Biochemist: What surface of the target does the binder cover?

Structural biologist: A mostly helical patch, with adjoining loops, on a Bacillus restriction endonuclease, possibly just one domain of the enzyme. The binder is a nanobody. All structures here are computed, and every shift in binding is a prediction, not a measurement.

Biochemist: I number each chain sequentially, without an antibody scheme.

The target: MEQKIICFSACSSEAYKNFQESVEQPVSVNQLGKNIKVAIQEVDSSLDSVSIWAMRYSPKNQKLWEKIDEGDIALFYGNRKFISYGKIIKTLMCEQTAKNIFGDTIYKLLIIMEKNKAVDQKRDKLWNTFKYSEIARIQGMMIPNIKVQNELLQLHNNNISSLLNDLLEIKDNVG

The starting nanobody: EVQLVESGGGLVQAGGSLRLSCVASGITISETGMAWYRQPPGNERDWVATILVSFTNYADSVKGRFTVSRDNAKNTLYLQMNSLEPEDTATYYCWDYTNDIWGQGTLVTVSS

Co-folded model of the target and the binder:
């Protein structure tokens, strides 16, 4: 299954707060509503916690959200850098979860991820890699240049973890 | 069988305080997603607050005035309501988010 990297903006104060509360801090699967819990368990019954993000509903945002595939990598930008990533395991529309977690049913375009991992990567590293100008900005959701992503995946033997390690300069923390 | 029993509602003057309780049986409240909702007279149920293990969130209309908490030893969920306004008049329900079980509700009336 081909995977892609998708960028999400957590730059506004409200977005950053939501990121901290439900993405950076994972949510226990056993504490989620029955419909969400069943949906997660159908994909991977071994998960005990997940990171949860949401997009505000609009016809435009729904079309973007529908481009997300299970297995894609969410990469979060906030506080002037890339700060977190995780594997997307499910997308679903749910007003009840939007209300209970994000306080408003408008946040019903849900994105559920494996527990996110912290990173610290400069915007310019990714912009140079994906051939964007210095002034390009992430507005909500962005899929970086898919042709470049596919070329990089091929160079990494279609191993997105290898690509992510290189792109985000991830190092094992052995102490 | 899961049961939720709310109590602590009543009549209170504007500016006053009340503490609602929701005693749970058939679940372990520390391991369960819980919420408070309210239904004003003639209106639909509306979200008040959510509490998970490391997460709480509040409706904008109650932020800074209401606090959700729980006592795991008593298996009880609380809603502390301060600085009450007439607009807070409603039947308040606790909700077992995970099992989709509602309590019977407790009426709060805030007089001007």
């Amino acid at each position: 299954m081909e995977q892609k990297i998708i960028c999400f903006s957590a730059c506004s104060s409200e977005a950053y707060k939501n990121f901290q509360e439900s993405v950076e801090q994972p949510v226990s699967v056993n504490q989620l509503g029955k419909n969400i819990k069943v949906a997660i368990q159908e994909v991977d019954s071994s998960l005990d916690s997940v990171s949860i993000w949401a997009m505000r509903y609009s016809p435009k945002n729904q079309k973007l959200w529908e481009k997300i595939d299970e297995g894609d990598i969410a990469l979060f930008y906030g506080n002037r850098k890339f700060i977190s990533y995780g594997k997307i395991i499910k997308t679903l529309m749910c007003e009840q979860t939007a209300k209970n977690i994000f306080g408003d049913t408008i946040y019903k375009l849900l994105i559920i991820m494996e527990k996110n991992k912290a990173v610290d990567q400069k915007r310019d590293k990714l912009w140079n890699t994906f051939k964007y100008s210095e002034i390009a900005r992430i507005q909500g959701m962005m899929i970086p240049n898919i042709k470049v992503q596919n070329e990089l995946l091929q160079l990494h033997n279609n191993n997105i973890s290898s690509l992510l390690n290189d792109l985000l300069e991830i190092k094992d923390n052995v102490g | 069988e899961v049961q939720l029993v709310e109590s602590g509602g009543g009549l209170v003057q504007a500016g006053g305080s009340l503490r609602l309780s929701c005693v749970a049986s058939g679940i372990t409240i520390s391991e369960t997603g819980m919420a408070w909702y309210r239904q004003p007279p003639g209106n639909e149920r509306d979200w008040v607050a959510t509490i998970l293990v490391s997460f709480t969130n509040y409706a904008d209309s109650v932020k800074g005035r209401f606090t959700v908490s729980r006592d795991n030893a008593k298996n009880t969920l609380y809603l502390q309501m301060n600085s009450l306004e007439p607009e807070d008049t409603a039947t308040y329900y606790c909700w077992d988010y995970t099992n989709d079980i509602w309590g019977q509700g407790t009426l709060v009336t805030v007089s001007s």

What happens with p.Glu31Ile and p.Thr32Asp in CDR1, plus p.Leu52Met in CDR2?

Structural biologist: The binder's Leu52 rests against target Gln31, a residue that Glu31 and Thr32 only graze; Glu31 also skims target Asn30. The predicted effect is negative, and no reliable pose emerges. The three swaps cannot be judged separately.

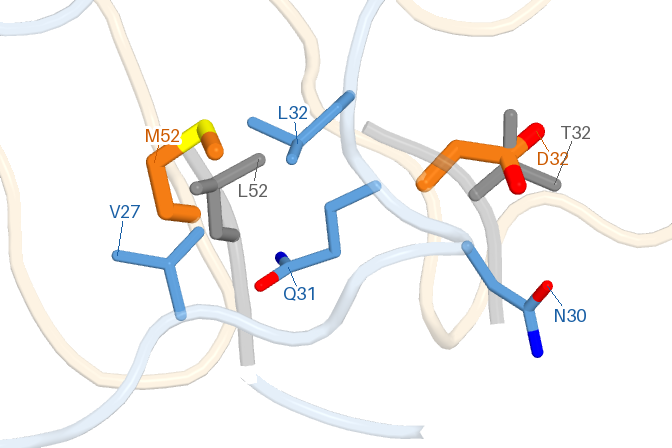
Swaps p.Leu52Met and p.Thr32Asp near target Asn30, Gln31 and Leu32, with old side chains gray, new ones orange and target residues blue. Here and below, any dashes link polar atoms that lie close in one sampled model; the text goes by what most predictions agree on, which may be fewer bonds.

Biochemist: And p.Leu52Ala alone, shortening that side chain against target Gln31?

Structural biologist: This mutant is less likely to bind, by the model. Its placement is uncertain, but alanine probably leaves a gap where leucine meets the target.

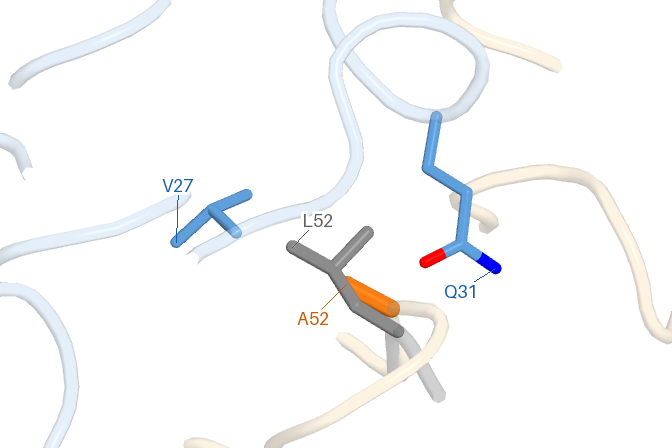
Swap p.Leu52Ala, overlaid on the earlier pose, with target Val27 and Gln31.

Biochemist: Suppose p.Leu52Ala comes with p.Thr50Leu in CDR2 and p.Tyr97Trp in CDR3.

Structural biologist: Thr50 touches target Asn100 and hydrogen-bonds to its backbone, while Tyr97 lies against target Gln31, Leu32, Gly33 and Asn100. The combination is predicted to be deleterious, with no dependable pose. The alanine is unfavorable by itself, so this says little about the other swaps.

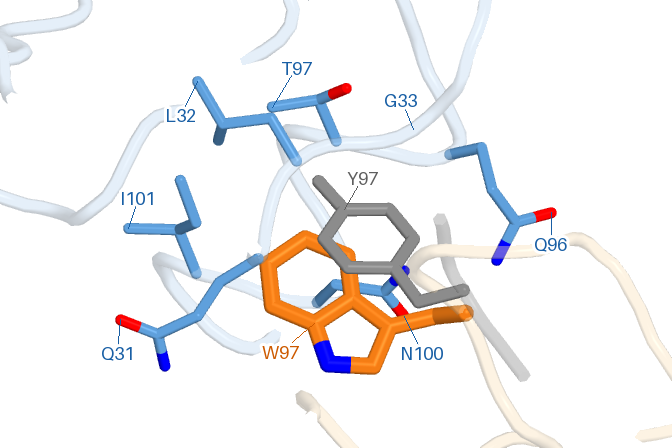
Swap p.Tyr97Trp among target Gln31, Leu32, Gly33, Gln96, Thr97 and Asn100.

Biochemist: What about p.Phe55Ile in CDR2, with p.Tyr97Asn and p.Thr98Leu in CDR3?

Structural biologist: Besides Tyr97's packing, that involves Phe55, which contacts target Glu21 and Ile101, and Thr98, which hydrogen-bonds to the target's Gln31 backbone. The predicted effect is positive, making this mutant the incumbent. Ile55 keeps phenylalanine's partners, Asn97 now bonds to the Gln31 backbone, and Leu98 leans on target Asn30. Framework Tyr37 switches its hydrogen bond from target Asn100 to Gln96, and Asn57 replaces Thr50 in bonding to the Asn100 backbone. No single swap can take the credit.

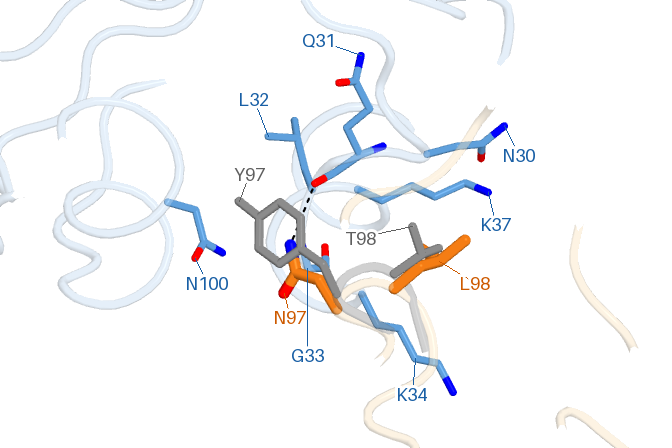
Swaps p.Tyr97Asn and p.Thr98Leu beside target Asn30, Gln31, Lys34, Lys37 and Asn100.

Biochemist: On that background, what does p.Val53Pro do in CDR2?

Structural biologist: Val53 nestles against target Gln31 and hydrogen-bonds to it through its own backbone. Proline is predicted to destabilize the complex severely. There is no trustworthy pose, but proline lacks an amide hydrogen and restricts the loop, either of which could cost that bond.

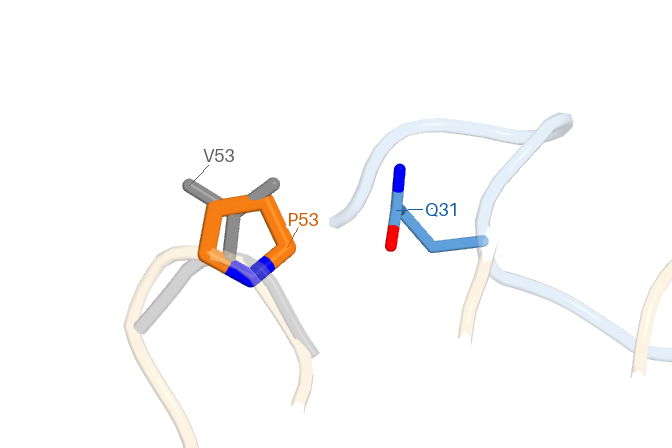
Swap p.Val53Pro next to target Gln31.

Biochemist: How about p.Gly33His in CDR1, together with p.Thr50Ile and p.Leu52Gln?

Structural biologist: The binder's Gly33 brushes target Asn30 and Gln31, Thr50 hydrogen-bonds to target Asn100, and Leu52 now touches target Ile101 as well as Gln31. By the model, this mutant is far less likely to bind, and it cannot be placed reliably. Crowding, a lost hydrogen bond or poorer nonpolar packing could each contribute.

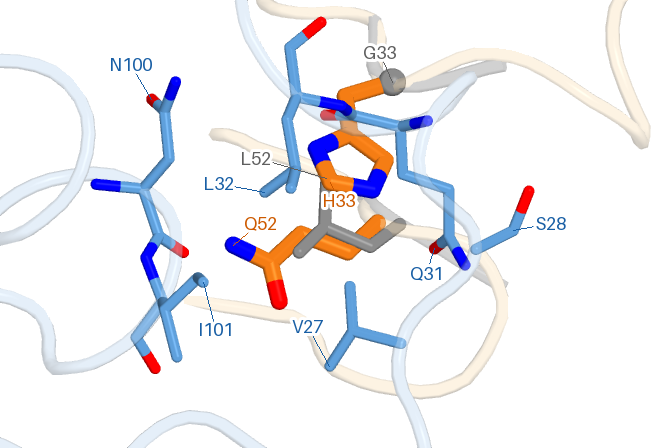
Swaps p.Gly33His and p.Leu52Gln, overlaid on the earlier pose, near target Gln31, Leu32, Asn100 and Ile101.

Biochemist: And p.Thr32Tyr, where the threonine only skims target Asn30 and Gln31?

Structural biologist: The predicted effect is negative. Tyrosine stays just as peripheral, so the contacts don't explain the loss.

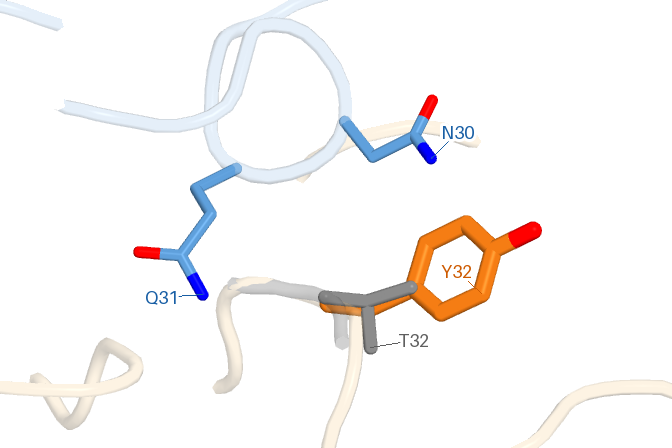
Swap p.Thr32Tyr near target Asn30 and Gln31.

Biochemist: What if p.Val53His replaces the valine that holds target Gln31?

Structural biologist: That is predicted to destabilize the complex. Histidine contacts and hydrogen-bonds to target Gln25 instead, giving up Gln31, and Leu52 loses target Ile101. The binder's Ser30 gains a backbone bond to Gln31, apparently not enough to compensate.

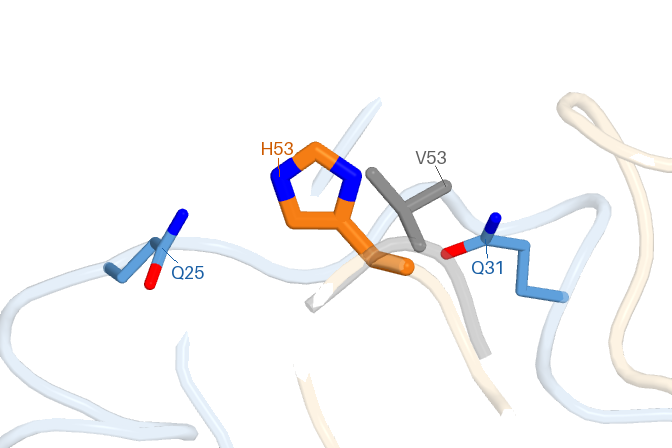
Swap p.Val53His with target Gln25 and Gln31.

Biochemist: And p.Val53Ile, at the same contact with target Gln31?

Structural biologist: It is predicted to be neutral, so the incumbent stays. Isoleucine preserves both the backbone bond and the packing; its extra carbon seems to add nothing.

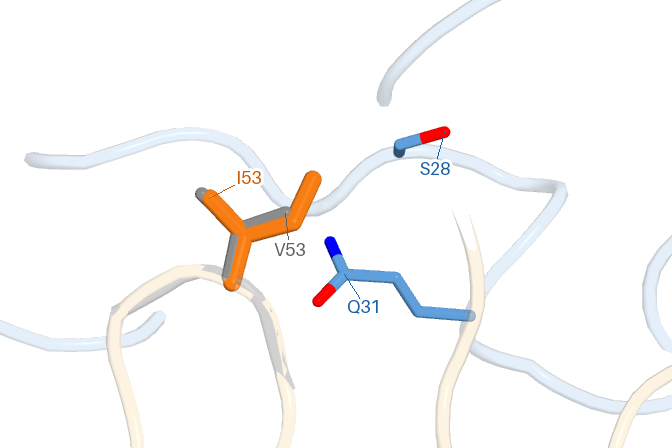
Swap p.Val53Ile beside target Ser28 and Gln31.

Biochemist: What does p.Leu98Val do to the CDR3 residue leaning on target Asn30?

Structural biologist: The predicted effect is strongly negative, with no credible pose. Valine is shorter and branches nearer the backbone, so it may lack leucine's reach.

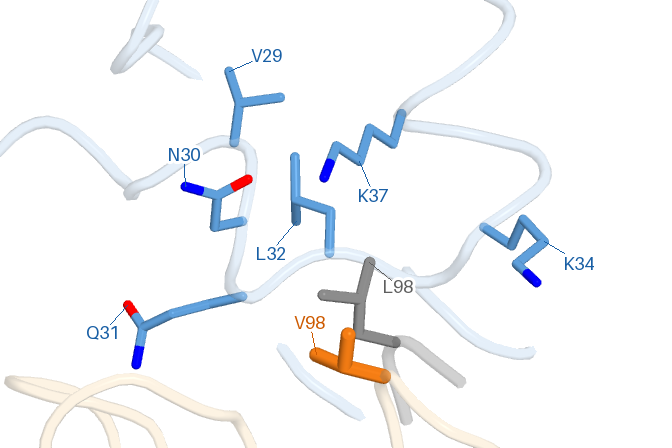
Swap p.Leu98Val near target Asn30, Gln31, Lys34 and Lys37.

Biochemist: And p.Ile55Asn, where isoleucine lies against target Glu21 and Ile101?

Structural biologist: Binding becomes much less likely, by the model, and the pose is unresolved. Phenylalanine and isoleucine both offer Ile101 a nonpolar surface, which a polar amide presumably cannot replace.

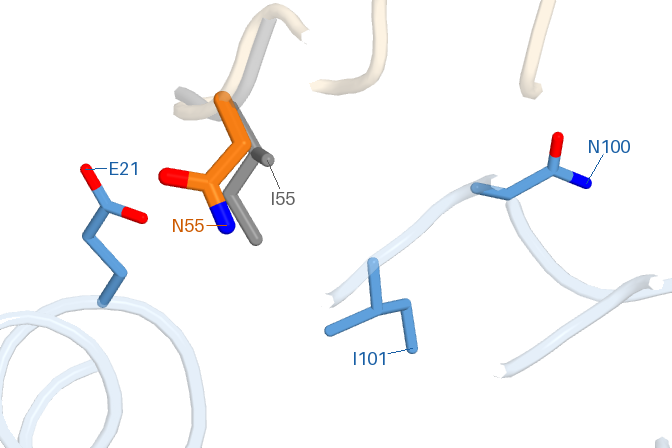
Swap p.Ile55Asn, overlaid on the earlier pose, with target Glu21, Asn100 and Ile101.

Biochemist: What about p.Val53Thr, again facing target Gln31?

Structural biologist: This swap is predicted to be beneficial, and it joins the incumbent. The backbone bond survives, although the side chain's packing on Gln31 and Leu52's contact with target Ile101 drop away. Those contacts don't explain the gain; perhaps a hydroxyl on a valine-like shape suits the glutamine's polar amide.

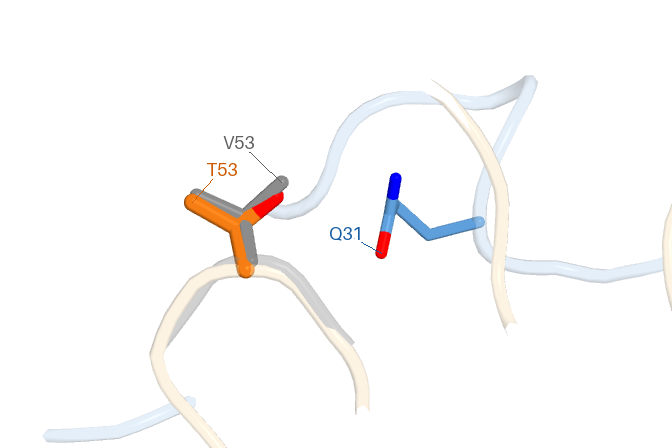
Swap p.Val53Thr next to target Gln31.

Biochemist: With Thr53 in place, what does p.Asn97Trp do?

Structural biologist: The binder's Asn97 hydrogen-bonds to the backbone of target Gln31. Tryptophan is predicted to stabilize the complex greatly, giving a new incumbent. The bond goes, but the indole spreads across target Gln31, Leu32, Gly33, Gln96, Thr97 and Asn100. Bridging these two stretches of the target probably outweighs it. The earlier mutant with this tryptophan also carried Ala52 and Leu50, which may have masked its value.

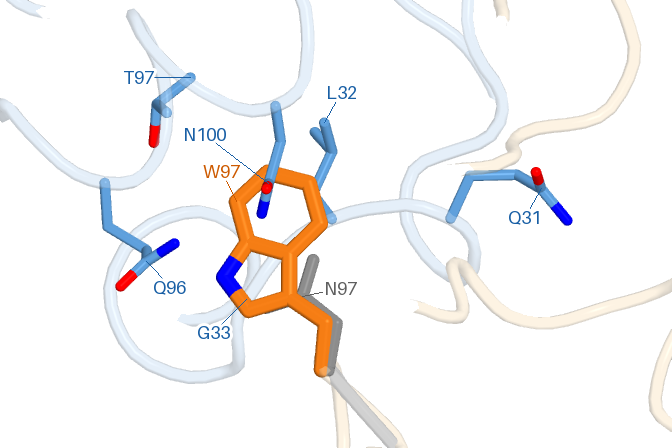
Swap p.Asn97Trp among target Gln31, Leu32, Gly33, Gln96, Thr97 and Asn100.

Biochemist: And p.Trp97Phe, putting another aromatic across those stretches?

Structural biologist: The model makes that mutant less likely to bind. Phenylalanine retains only target Asn100, and the binder's Glu31 loses a backbone bond to target Gln31. The smaller ring seems unable to span the site.

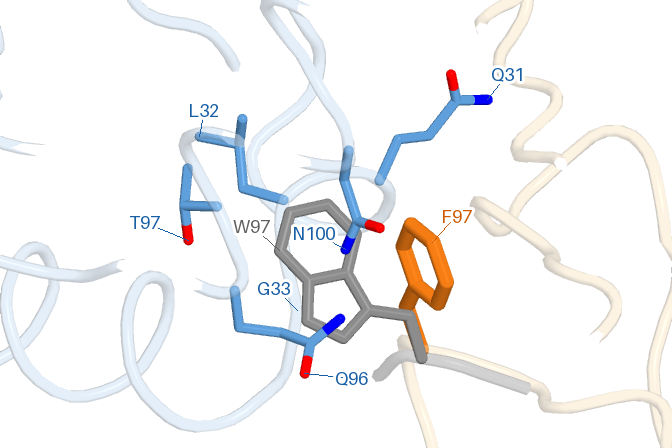
Swap p.Trp97Phe with target Gln31, Leu32, Gly33, Gln96, Thr97 and Asn100.

Biochemist: How does p.Leu98Pro fare?

Structural biologist: In the incumbent, Leu98 reaches target Lys34 and Lys37 as well as Asn30. The swap is predicted to be deleterious. Proline touches Asn30, Gln31 and Leu32 but neither lysine. Although binder Ser54 gains a bond to the target's Glu21 backbone, binder Ser30 and Glu31 lose theirs to Gln31, and Asn57 its bond to Asn100. Shorter reach and a stiffer loop may both matter.

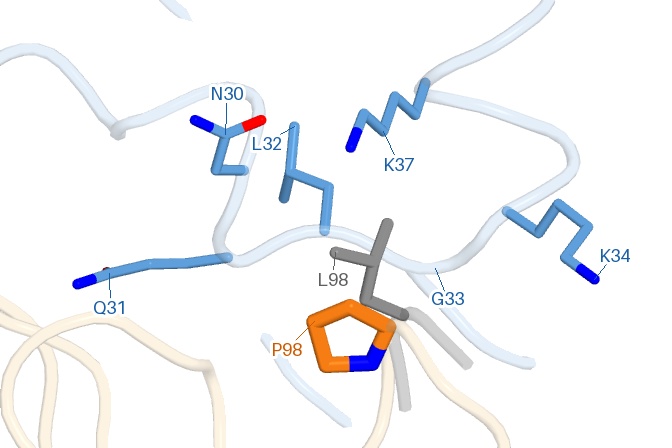
Swap p.Leu98Pro near target Asn30, Gln31, Leu32, Lys34 and Lys37.

Biochemist: And p.Thr32Gln, at the CDR1 position grazing target Asn30 and Gln31?

Structural biologist: The predicted effect is negligible, and threonine stays. Glutamine likewise hardly meets the target, which probably explains the indifference.

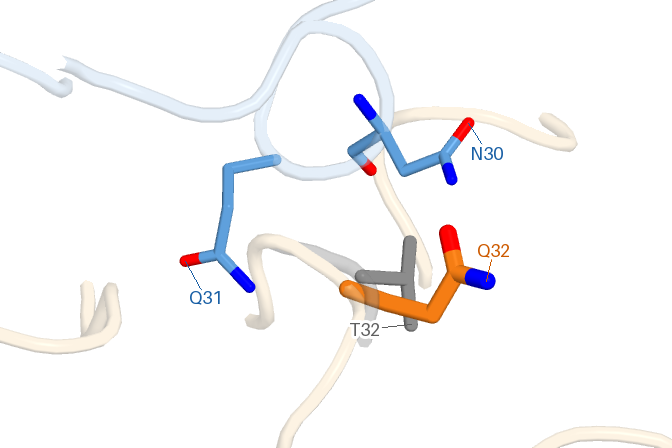
Swap p.Thr32Gln beside target Asn30 and Gln31.

Biochemist: Which design comes out best overall?

Structural biologist: The one carrying p.Val53Thr, p.Phe55Ile, p.Tyr97Trp and p.Thr98Leu relative to the start. It is far more likely to bind, by the model, and its interface is predicted with confidence.

Its sequence: EVQLVESGGGLVQAGGSLRLSCVASGITISETGMAWYRQPPGNERDWVATILTSITNYADSVKGRFTVSRDNAKNTLYLQMNSLEPEDTATYYCWDWLNDIWGQGTLVTVSS

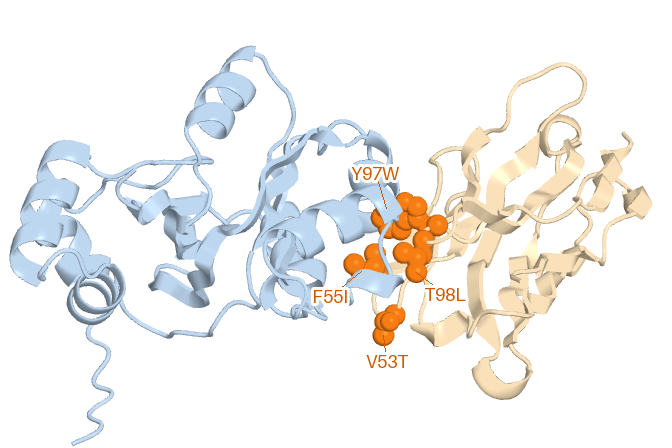
The whole final complex, with the target pale blue, the binder pale orange and side chains that differ from the start as orange spheres.

Biochemist: So what does this target want from a binder?

Structural biologist: The predictions favor hydrogen bonds around target Gln31 and Asn100, with well-fitted nonpolar side chains alongside. In the final model, the backbones of binder Ser30, Glu31 and Thr53 bond to Gln31, as does Thr53's hydroxyl. Binder Thr50 and Asn57 bond to Asn100, while Tyr37, Trp47 and Trp95 contact the target's Gln96 to Gly103 stretch.

On the binder, the favored choices are a broad tryptophan at 97 to bridge both stretches, a leucine at 98 to reach target Asn30, Lys34 and Lys37, a nonpolar side chain at 55 against target Ile101, leucine at 52, and a small, beta-branched residue at 53, preferably threonine. The predictions argue against shrinking 52, 97 or 98, proline or histidine at 53, asparagine at 55, and tyrosine at the peripheral position 32.